Designing a minibinder against a CREG-like beta-barrel protein

The target is a CREG-like beta-barrel domain-containing protein from Oceanospirillales.

Target sequence: MKKGELECEVRALLASQNLGLLSTYAPEGGDDKAAGFPFGSMVRFVIGQSEENKGMPIVMLSRIAEHSKHIALQNKVSLLVSGNVDTEKDAQQTARLTLLGEMEKLSLDTSPFQQDSEVYFQEFAETREYFQMLDFDFYRLKITKGRYIGGFARAHWLKAEQFA

Starting binder sequence: SDDEKTLVALGKAYKAGDPKKSKTQLEAEALQKIMKLYGDDSDKATEKINKFAERHPEYKEFFQTLIILLDIRFN

Backbone model:
């Protein structure tokens, strides 16, 4: 794949999707019912547009959700994003991207929070009231690396700087 | 009487419309009441809301929306 084409393909996948599989982990030996196992949950996301968070997934998570409890114990996670299945092709030709990184809470009353939470609210309008009235926080996935599979024999590792 | 009556009143406002509150605000208020009544016991909250939906089919859409919001909050 030519230089730049991979990054464009990955950006296009991320821009076209709003739902991903978040994998979290509670360390063995704690009180969490999932302790010692990876835990999967489906989360809605947008791509951050602030200078600090450009190209990073932004999610809104309840403080008491299982994945939020896991993140508070250790914050290394993955987010799997899949393209739409084309029924005219083998399902393994579907583009997919695993993002590896750290979930970090956005600090309230900062410019990145205000910019990136607004991106989220524009996509999911009802969540503005939920955030104002309930127990949700915003997080960024600070990308460390990614594994992109564009189809058969089209697997690539990406470095963090390739997502910005 | 206290938990069911409160949620039914919110369901009535939700269905009829409220000149001062959006449907989303009424949903969030209802979830705040559920959090106060049942805390972090999502199984109990879900059981109660399903029972209320069965008793009050005229507010079924409201109660189904609360189940979805509960699920988002816990999962």

Every structure and outcome here comes from computer prediction, and none is a laboratory measurement.

Problem, round 1. True or false: compared with the starting binder, p.Leu31Arg changes predicted binding very little.

Solution. False; predicted binding deteriorates, and the change is dropped. Leu31, on the binder's second helix, packs against the target's Leu134. With arginine, the binder cannot be placed reliably, perhaps because a charge suits this greasy contact poorly.

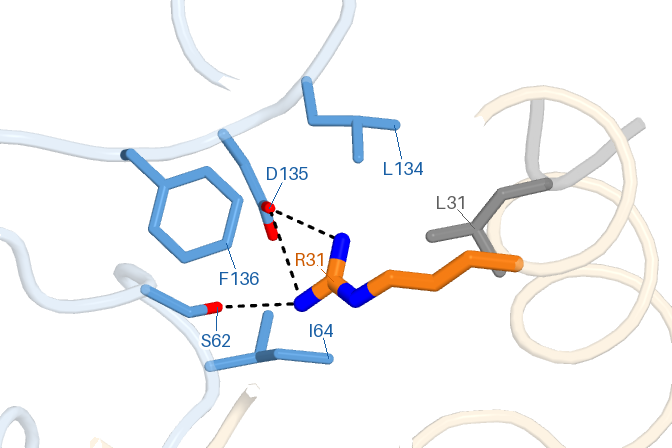
The change p.Leu31Arg near target Leu134, Asp135 and Phe136, with the old side chain gray, the new one orange and target residues blue. Each close-up shows one of several predicted models, with close polar atoms joined by dashes; the text goes by what most predictions agree on, which may be fewer bonds.

Problem, round 2. State whether p.Asp2Glu is predicted to be favourable or unfavourable for binding.

Solution. Favourable, so this becomes the running best. Neither acid at this first-helix position makes steady contact with the target, and the binder's Asn75 loses a backbone hydrogen bond to target His67. The contacts do not explain the gain.

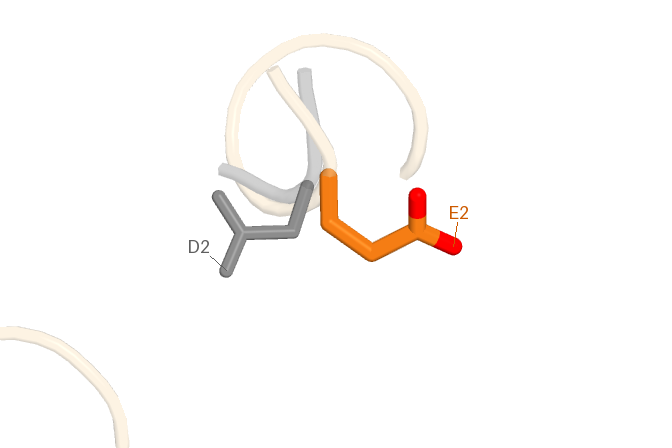
The change p.Asp2Glu, with no target residue close enough to draw.

Problem, round 3. What is the expected binding outcome of combining p.Ser22Lys, p.Thr24Ile and p.Gln32Trp?

Solution. Probably greatly diminished binding, so the set is discarded. The binder's loop residue Ser22 hydrogen-bonds to target Glu129. On the second helix, Thr24 rests against target Glu126, Glu129 and Tyr130, while Gln32 hydrogen-bonds to the backbone of target Met133. The bulkier trio yields no trustworthy complex, and the blame cannot be divided.

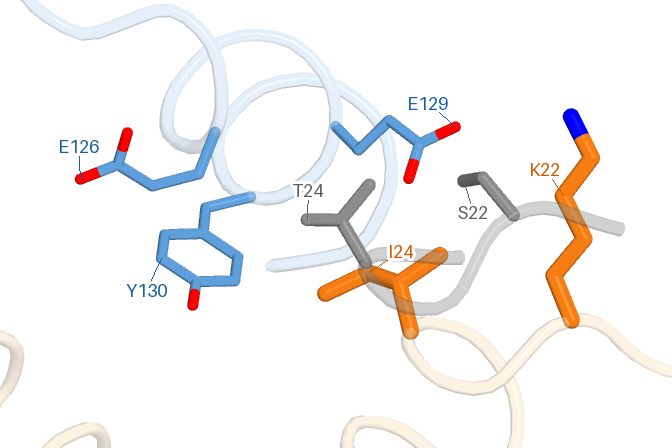
The changes p.Thr24Ile and p.Ser22Lys beside target Glu126, Glu129 and Tyr130.

Problem, round 4. Say whether p.Ala28Leu, p.Glu29Leu and p.Leu31Trp together hurt or help predicted binding.

Solution. They hurt badly and are dropped. In the running best, Ala28 sits against target Met133 and Leu134, Glu29 grazes the former, and Leu31 meets the latter. The variant finds no convincing position. Crowding is plausible, though no single change is isolated.

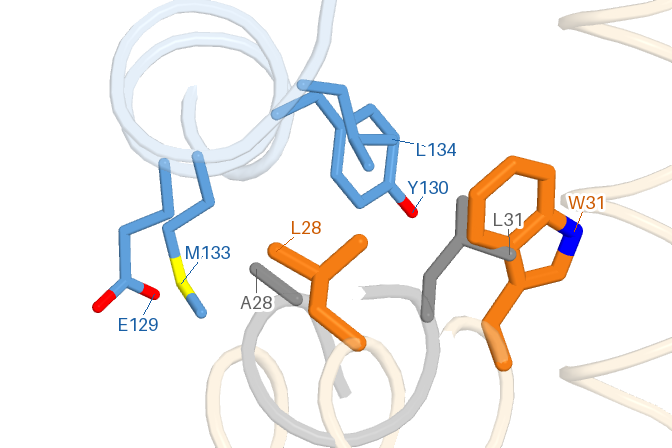
The changes p.Ala28Leu and p.Leu31Trp near target Tyr130, Met133 and Leu134.

Problem, round 5. Does predicted binding survive p.Glu29Gln, p.Met35Gln and p.Asn75Leu intact?

Solution. No, it weakens, and the running best stands. The original contacts are all light: Glu29 with target Met133, Met35 with target Leu134 and Asp135, and the terminal Asn75 with target Ser41, Ala65 and His67. They do little to explain why the variant's placement becomes uncertain.

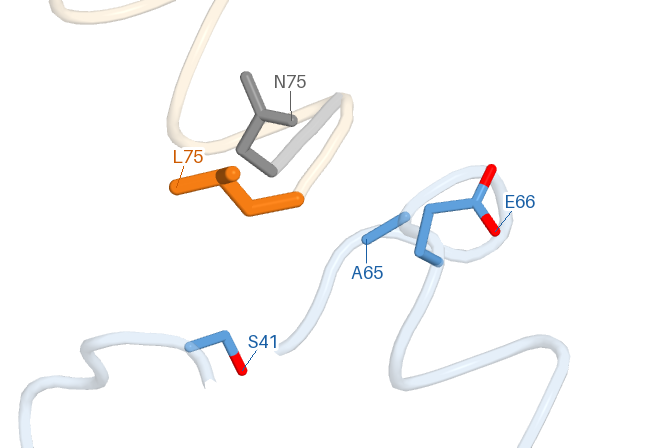
The change p.Asn75Leu near target Ser41, Ala65 and Glu66.

Problem, round 6. True or false: compared with the running best, p.Glu47Ala changes predicted binding very little.

Solution. True. Neither glutamate nor alanine at this spot on the binder's third helix steadily touches the target. The running best keeps Glu47.

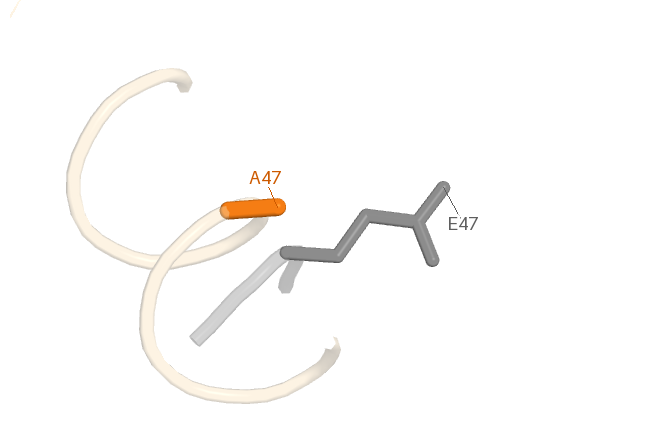
The change p.Glu47Ala, with no target residue within drawing range.

Problem, round 7. State whether the combination of p.Gln32Leu, p.Asp40Val and p.Ile72Trp is predicted to be favourable or unfavourable.

Solution. Unfavourable, so it is rejected. On the binder's fourth helix, Ile72 packs against target Phe136, and tryptophan also reaches target Met60, Thr127 and Tyr130. The binder's tail gains hydrogen bonds too. However, Leu32 trades the hydrogen bond to target Met133 for packing on Leu134, which the binder's Ala28 stops touching. Loop position 40 loses a faint contact with target Ile64. These losses may outweigh the gains, but the culprit is unclear.

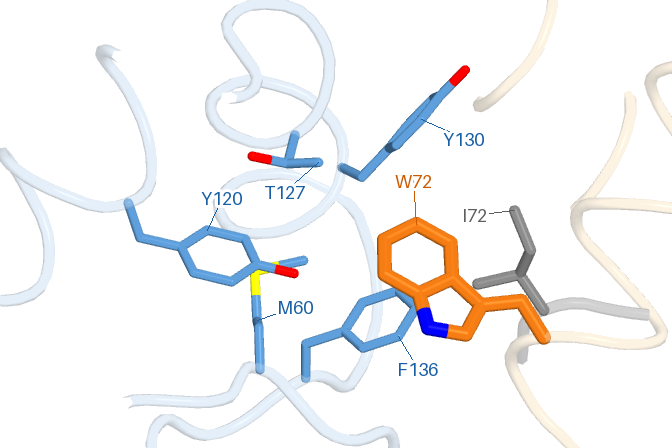
The change p.Ile72Trp among target Met60, Thr127, Tyr130 and Phe136.

Problem, round 8. What is the expected binding outcome of p.Thr24Gly?

Solution. Probably improved binding, and the change is carried forward. Threonine packs against target Glu126, Glu129 and Tyr130, whereas glycine only brushes them. The binder's Gln25 also loses a backbone hydrogen bond to target Glu129, and its Gln32 stops packing on target Met133. Removing the side chain may ease a tight fit, but the contacts show no clear benefit.

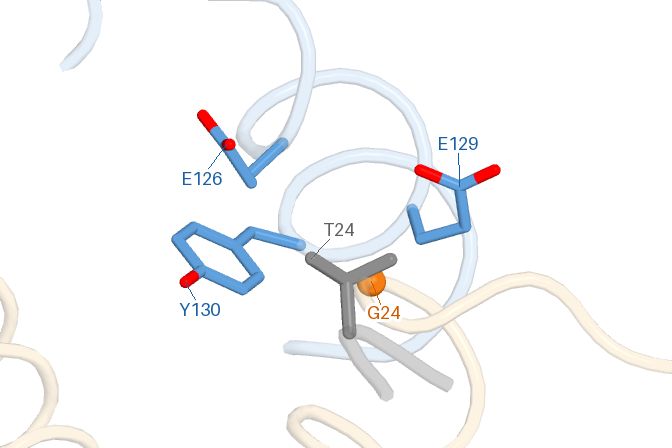
The change p.Thr24Gly facing target Glu126, Glu129 and Tyr130.

Problem, round 9. Say whether p.Gln25Met hurts or helps predicted binding.

Solution. It hurts, so Gln25 stays. This second-helix glutamine lies against target Met133. Methionine keeps that contact and adds target Glu129, which leaves the decline unexplained.

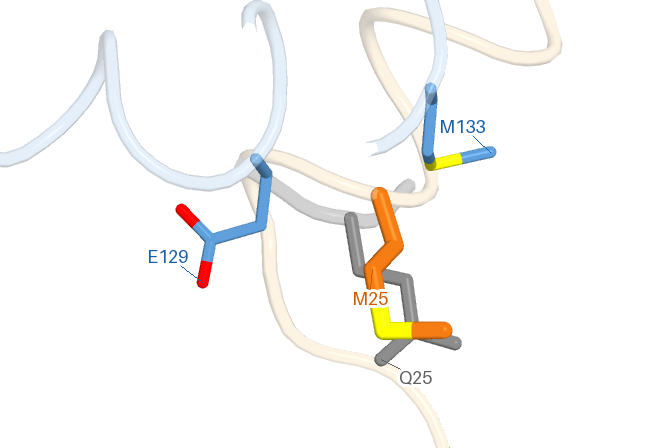
The change p.Gln25Met beside target Glu129 and Met133.

Problem, round 10. Does predicted binding survive p.Gln32Val intact?

Solution. No, it weakens, and the change is dropped. Glutamine's amide hydrogen-bonds to the backbone of target Met133. Valine, short and nonpolar, only skims target Met133 and Leu134, so the missing bond is a likely cause.

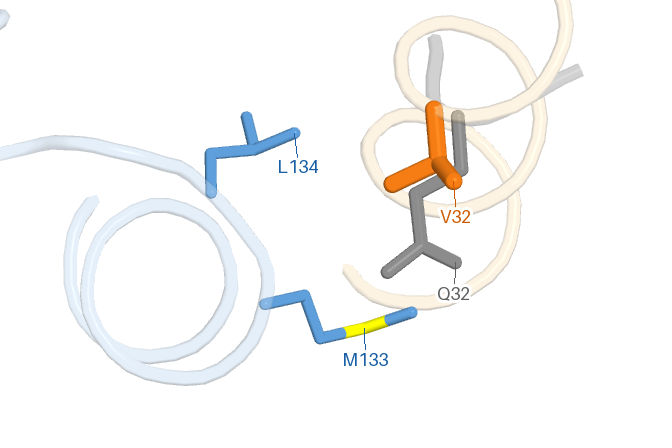
The change p.Gln32Val next to target Met133 and Leu134.

Problem, round 11. True or false: compared with the running best, p.Ala28Val changes predicted binding very little.

Solution. True, and Ala28 stays. Valine keeps alanine's contacts with target Met133 and Leu134 and adds Tyr130. The binder's Arg73 picks up target Leu134, but its Leu31 loses that contact and its Gln32 loses the hydrogen bond. Gains and losses seem to cancel.

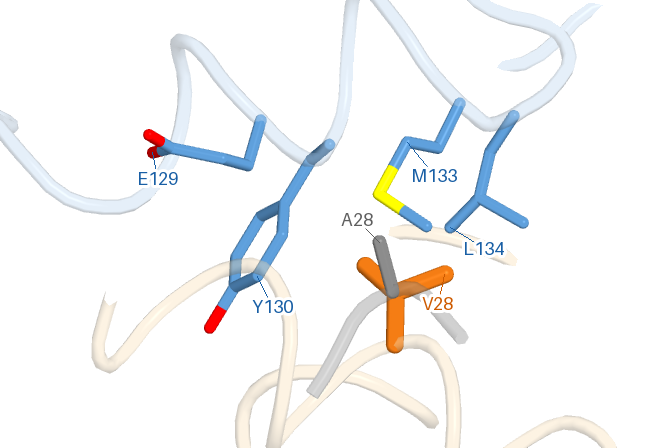
The change p.Ala28Val against target Tyr130, Met133 and Leu134.

Problem, round 12. State whether p.Gln25Glu, p.Gln32Asn and p.Arg73Thr together are predicted to be favourable or unfavourable.

Solution. Unfavourable, and none is kept. Arg73, on the binder's fourth helix, forms a salt bridge with target Asp135 and packs against Ser62, Ile64 and Phe136. Threonine retains only the Ile64 contact and a backbone hydrogen bond to Ser62. The shorter Asn32 misses the bond to target Met133, and Glu25 brings an acid against target Glu129. Any of these could contribute.

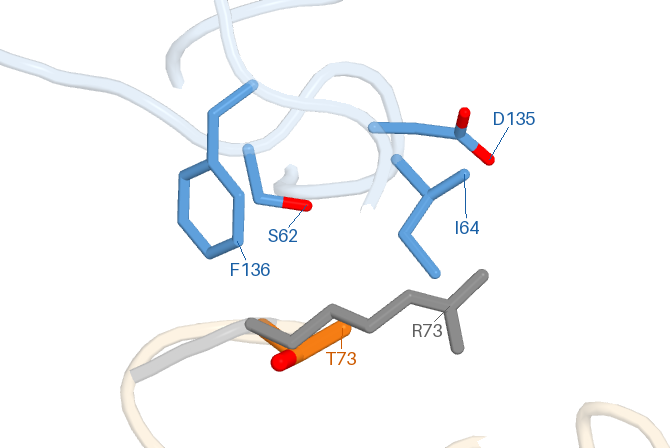
The change p.Arg73Thr near target Ser62, Ile64, Asp135 and Phe136.

Problem, round 13. What is the expected binding outcome of p.Ile72Val?

Solution. Probably unchanged binding, so Ile72 remains. Both side chains pack against target Phe136, suggesting that isoleucine's extra carbon adds little.

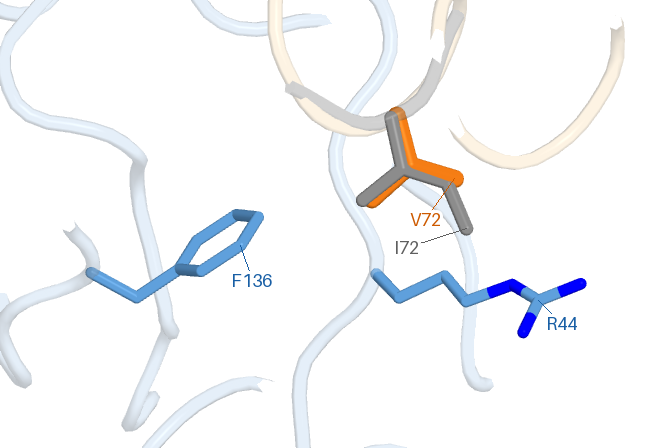
The change p.Ile72Val near target Arg44 and Phe136.

Problem, round 14. Say whether p.Glu27Ala hurts or helps predicted binding.

Solution. It hurts greatly and is rejected. Glu27, on the binder's second helix, packs against target Tyr130 and hydrogen-bonds to it, a natural pairing of carboxylate and hydroxyl. Alanine hardly reaches the tyrosine, and the binder's Leu31 also loses target Leu134. The glutamate appears to anchor this helix.

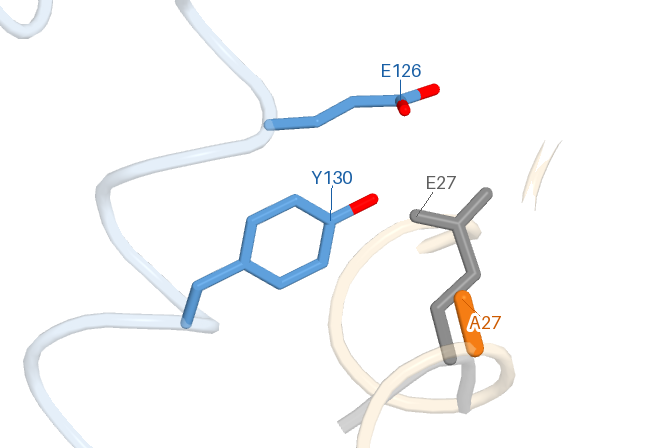
The change p.Glu27Ala near target Glu126 and Tyr130.

Problem, round 15. Does predicted binding survive p.Ala28Lys intact?

Solution. No, it weakens sharply, and alanine stays. Ala28 nestles against target Met133 and Leu134, while lysine leaves no credible docking arrangement. Since valine is tolerated, the trouble is probably lysine's length, its charge or both.

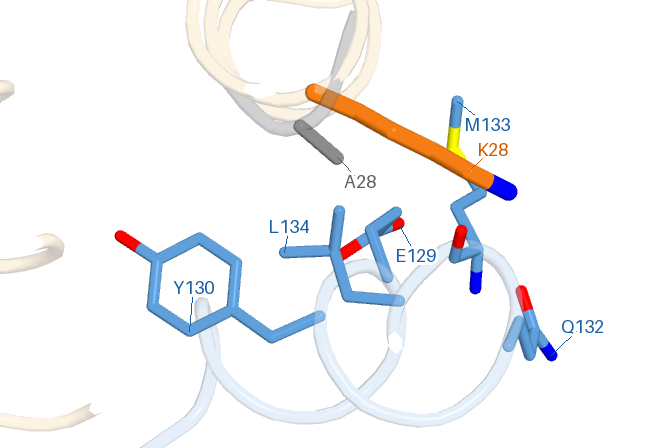
The change p.Ala28Lys, laid onto the earlier design's pose, near target Tyr130, Met133 and Leu134.

Problem, round 16. True or false: compared with the running best, p.Gln25Ala changes predicted binding very little.

Solution. True, and the running best is retained. Glutamine packs against target Met133, whereas alanine only grazes it and target Glu129. That packing appears dispensable.

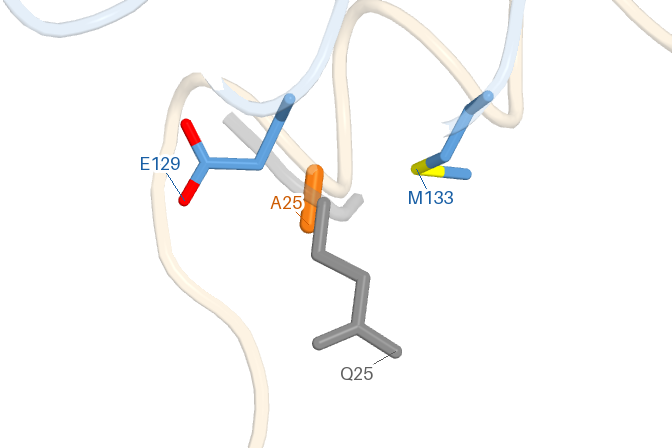
The change p.Gln25Ala beside target Glu129 and Met133.

Problem, round 17. State whether p.Glu27Tyr is predicted to be favourable or unfavourable for binding.

Solution. Strongly unfavourable, so Glu27 stays. With tyrosine replacing the hydrogen-bond partner of target Tyr130, the binder has no dependable placement. Neither a small side chain nor a large aromatic one seems able to stand in for the carboxylate.

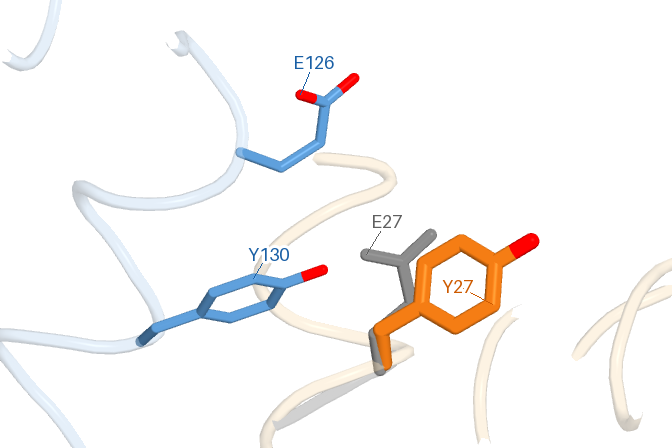
The change p.Glu27Tyr, laid onto the earlier design's pose, near target Glu126 and Tyr130.

Problem, round 18. What is the expected binding outcome of combining p.Gln25Met, p.Leu31Met and p.Ile72Met?

Solution. Probably improved binding, and all three are kept. Met25 and Met31 preserve the contacts with target Met133 and Leu134, respectively. Met72 keeps target Phe136 and adds Tyr130. The binder's Leu69 gains target Phe136, and its Arg73 gains a backbone hydrogen bond with target Ala65. Flexible methionines may fit this hydrophobic surface better. Because p.Gln25Met alone lowers predicted binding, the benefit presumably involves the other changes, but neither is isolated.

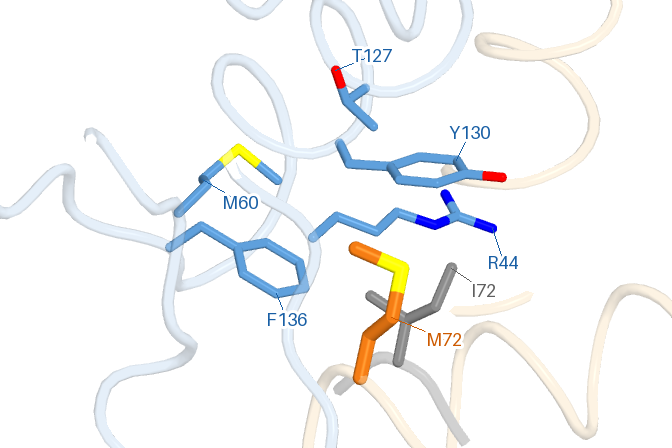
The change p.Ile72Met among target Met60, Thr127, Tyr130 and Phe136.

The best design overall carries p.Asp2Glu, p.Thr24Gly, p.Gln25Met, p.Leu31Met and p.Ile72Met. It has a confidently modelled interface and far better predicted binding than the starting binder.

Final binder sequence: SEDEKTLVALGKAYKAGDPKKSKGMLEAEAMQKIMKLYGDDSDKATEKINKFAERHPEYKEFFQTLIILLDMRFN

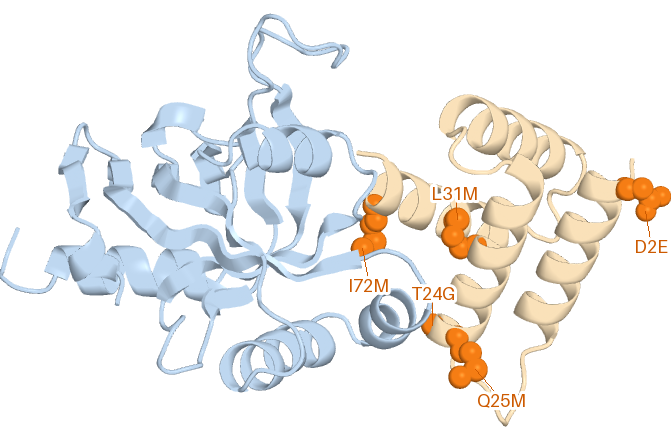
The whole final complex, with the target pale blue, the binder pale orange and side chains that differ from the start as orange spheres.

Against this target, the predictions favour covering the hydrophobic patch of Tyr130, Met133, Leu134 and Phe136 with the binder's second and fourth helices. That means alanine or valine at binder position 28 and medium-sized nonpolar side chains at 31, 69 and 72. Glycine is preferred to threonine at 24, while 25 tolerates alanine.

The predictions also favour specific polar partners, above all the binder's Glu27 for target Tyr130, then its Gln32 for the target's Met133 backbone. The best design also pairs its Ser22 with target Glu129 and its Arg73 with target Asp135, and the backbone at binder positions 73 and 74 bonds to target Ser62, Ala65 and Glu66, though none of these is tested alone. The predictions argue against long, positively charged side chains at binder positions 28 and 31, replacing Glu27 or Gln32, and adding bulk at several second-helix positions at once.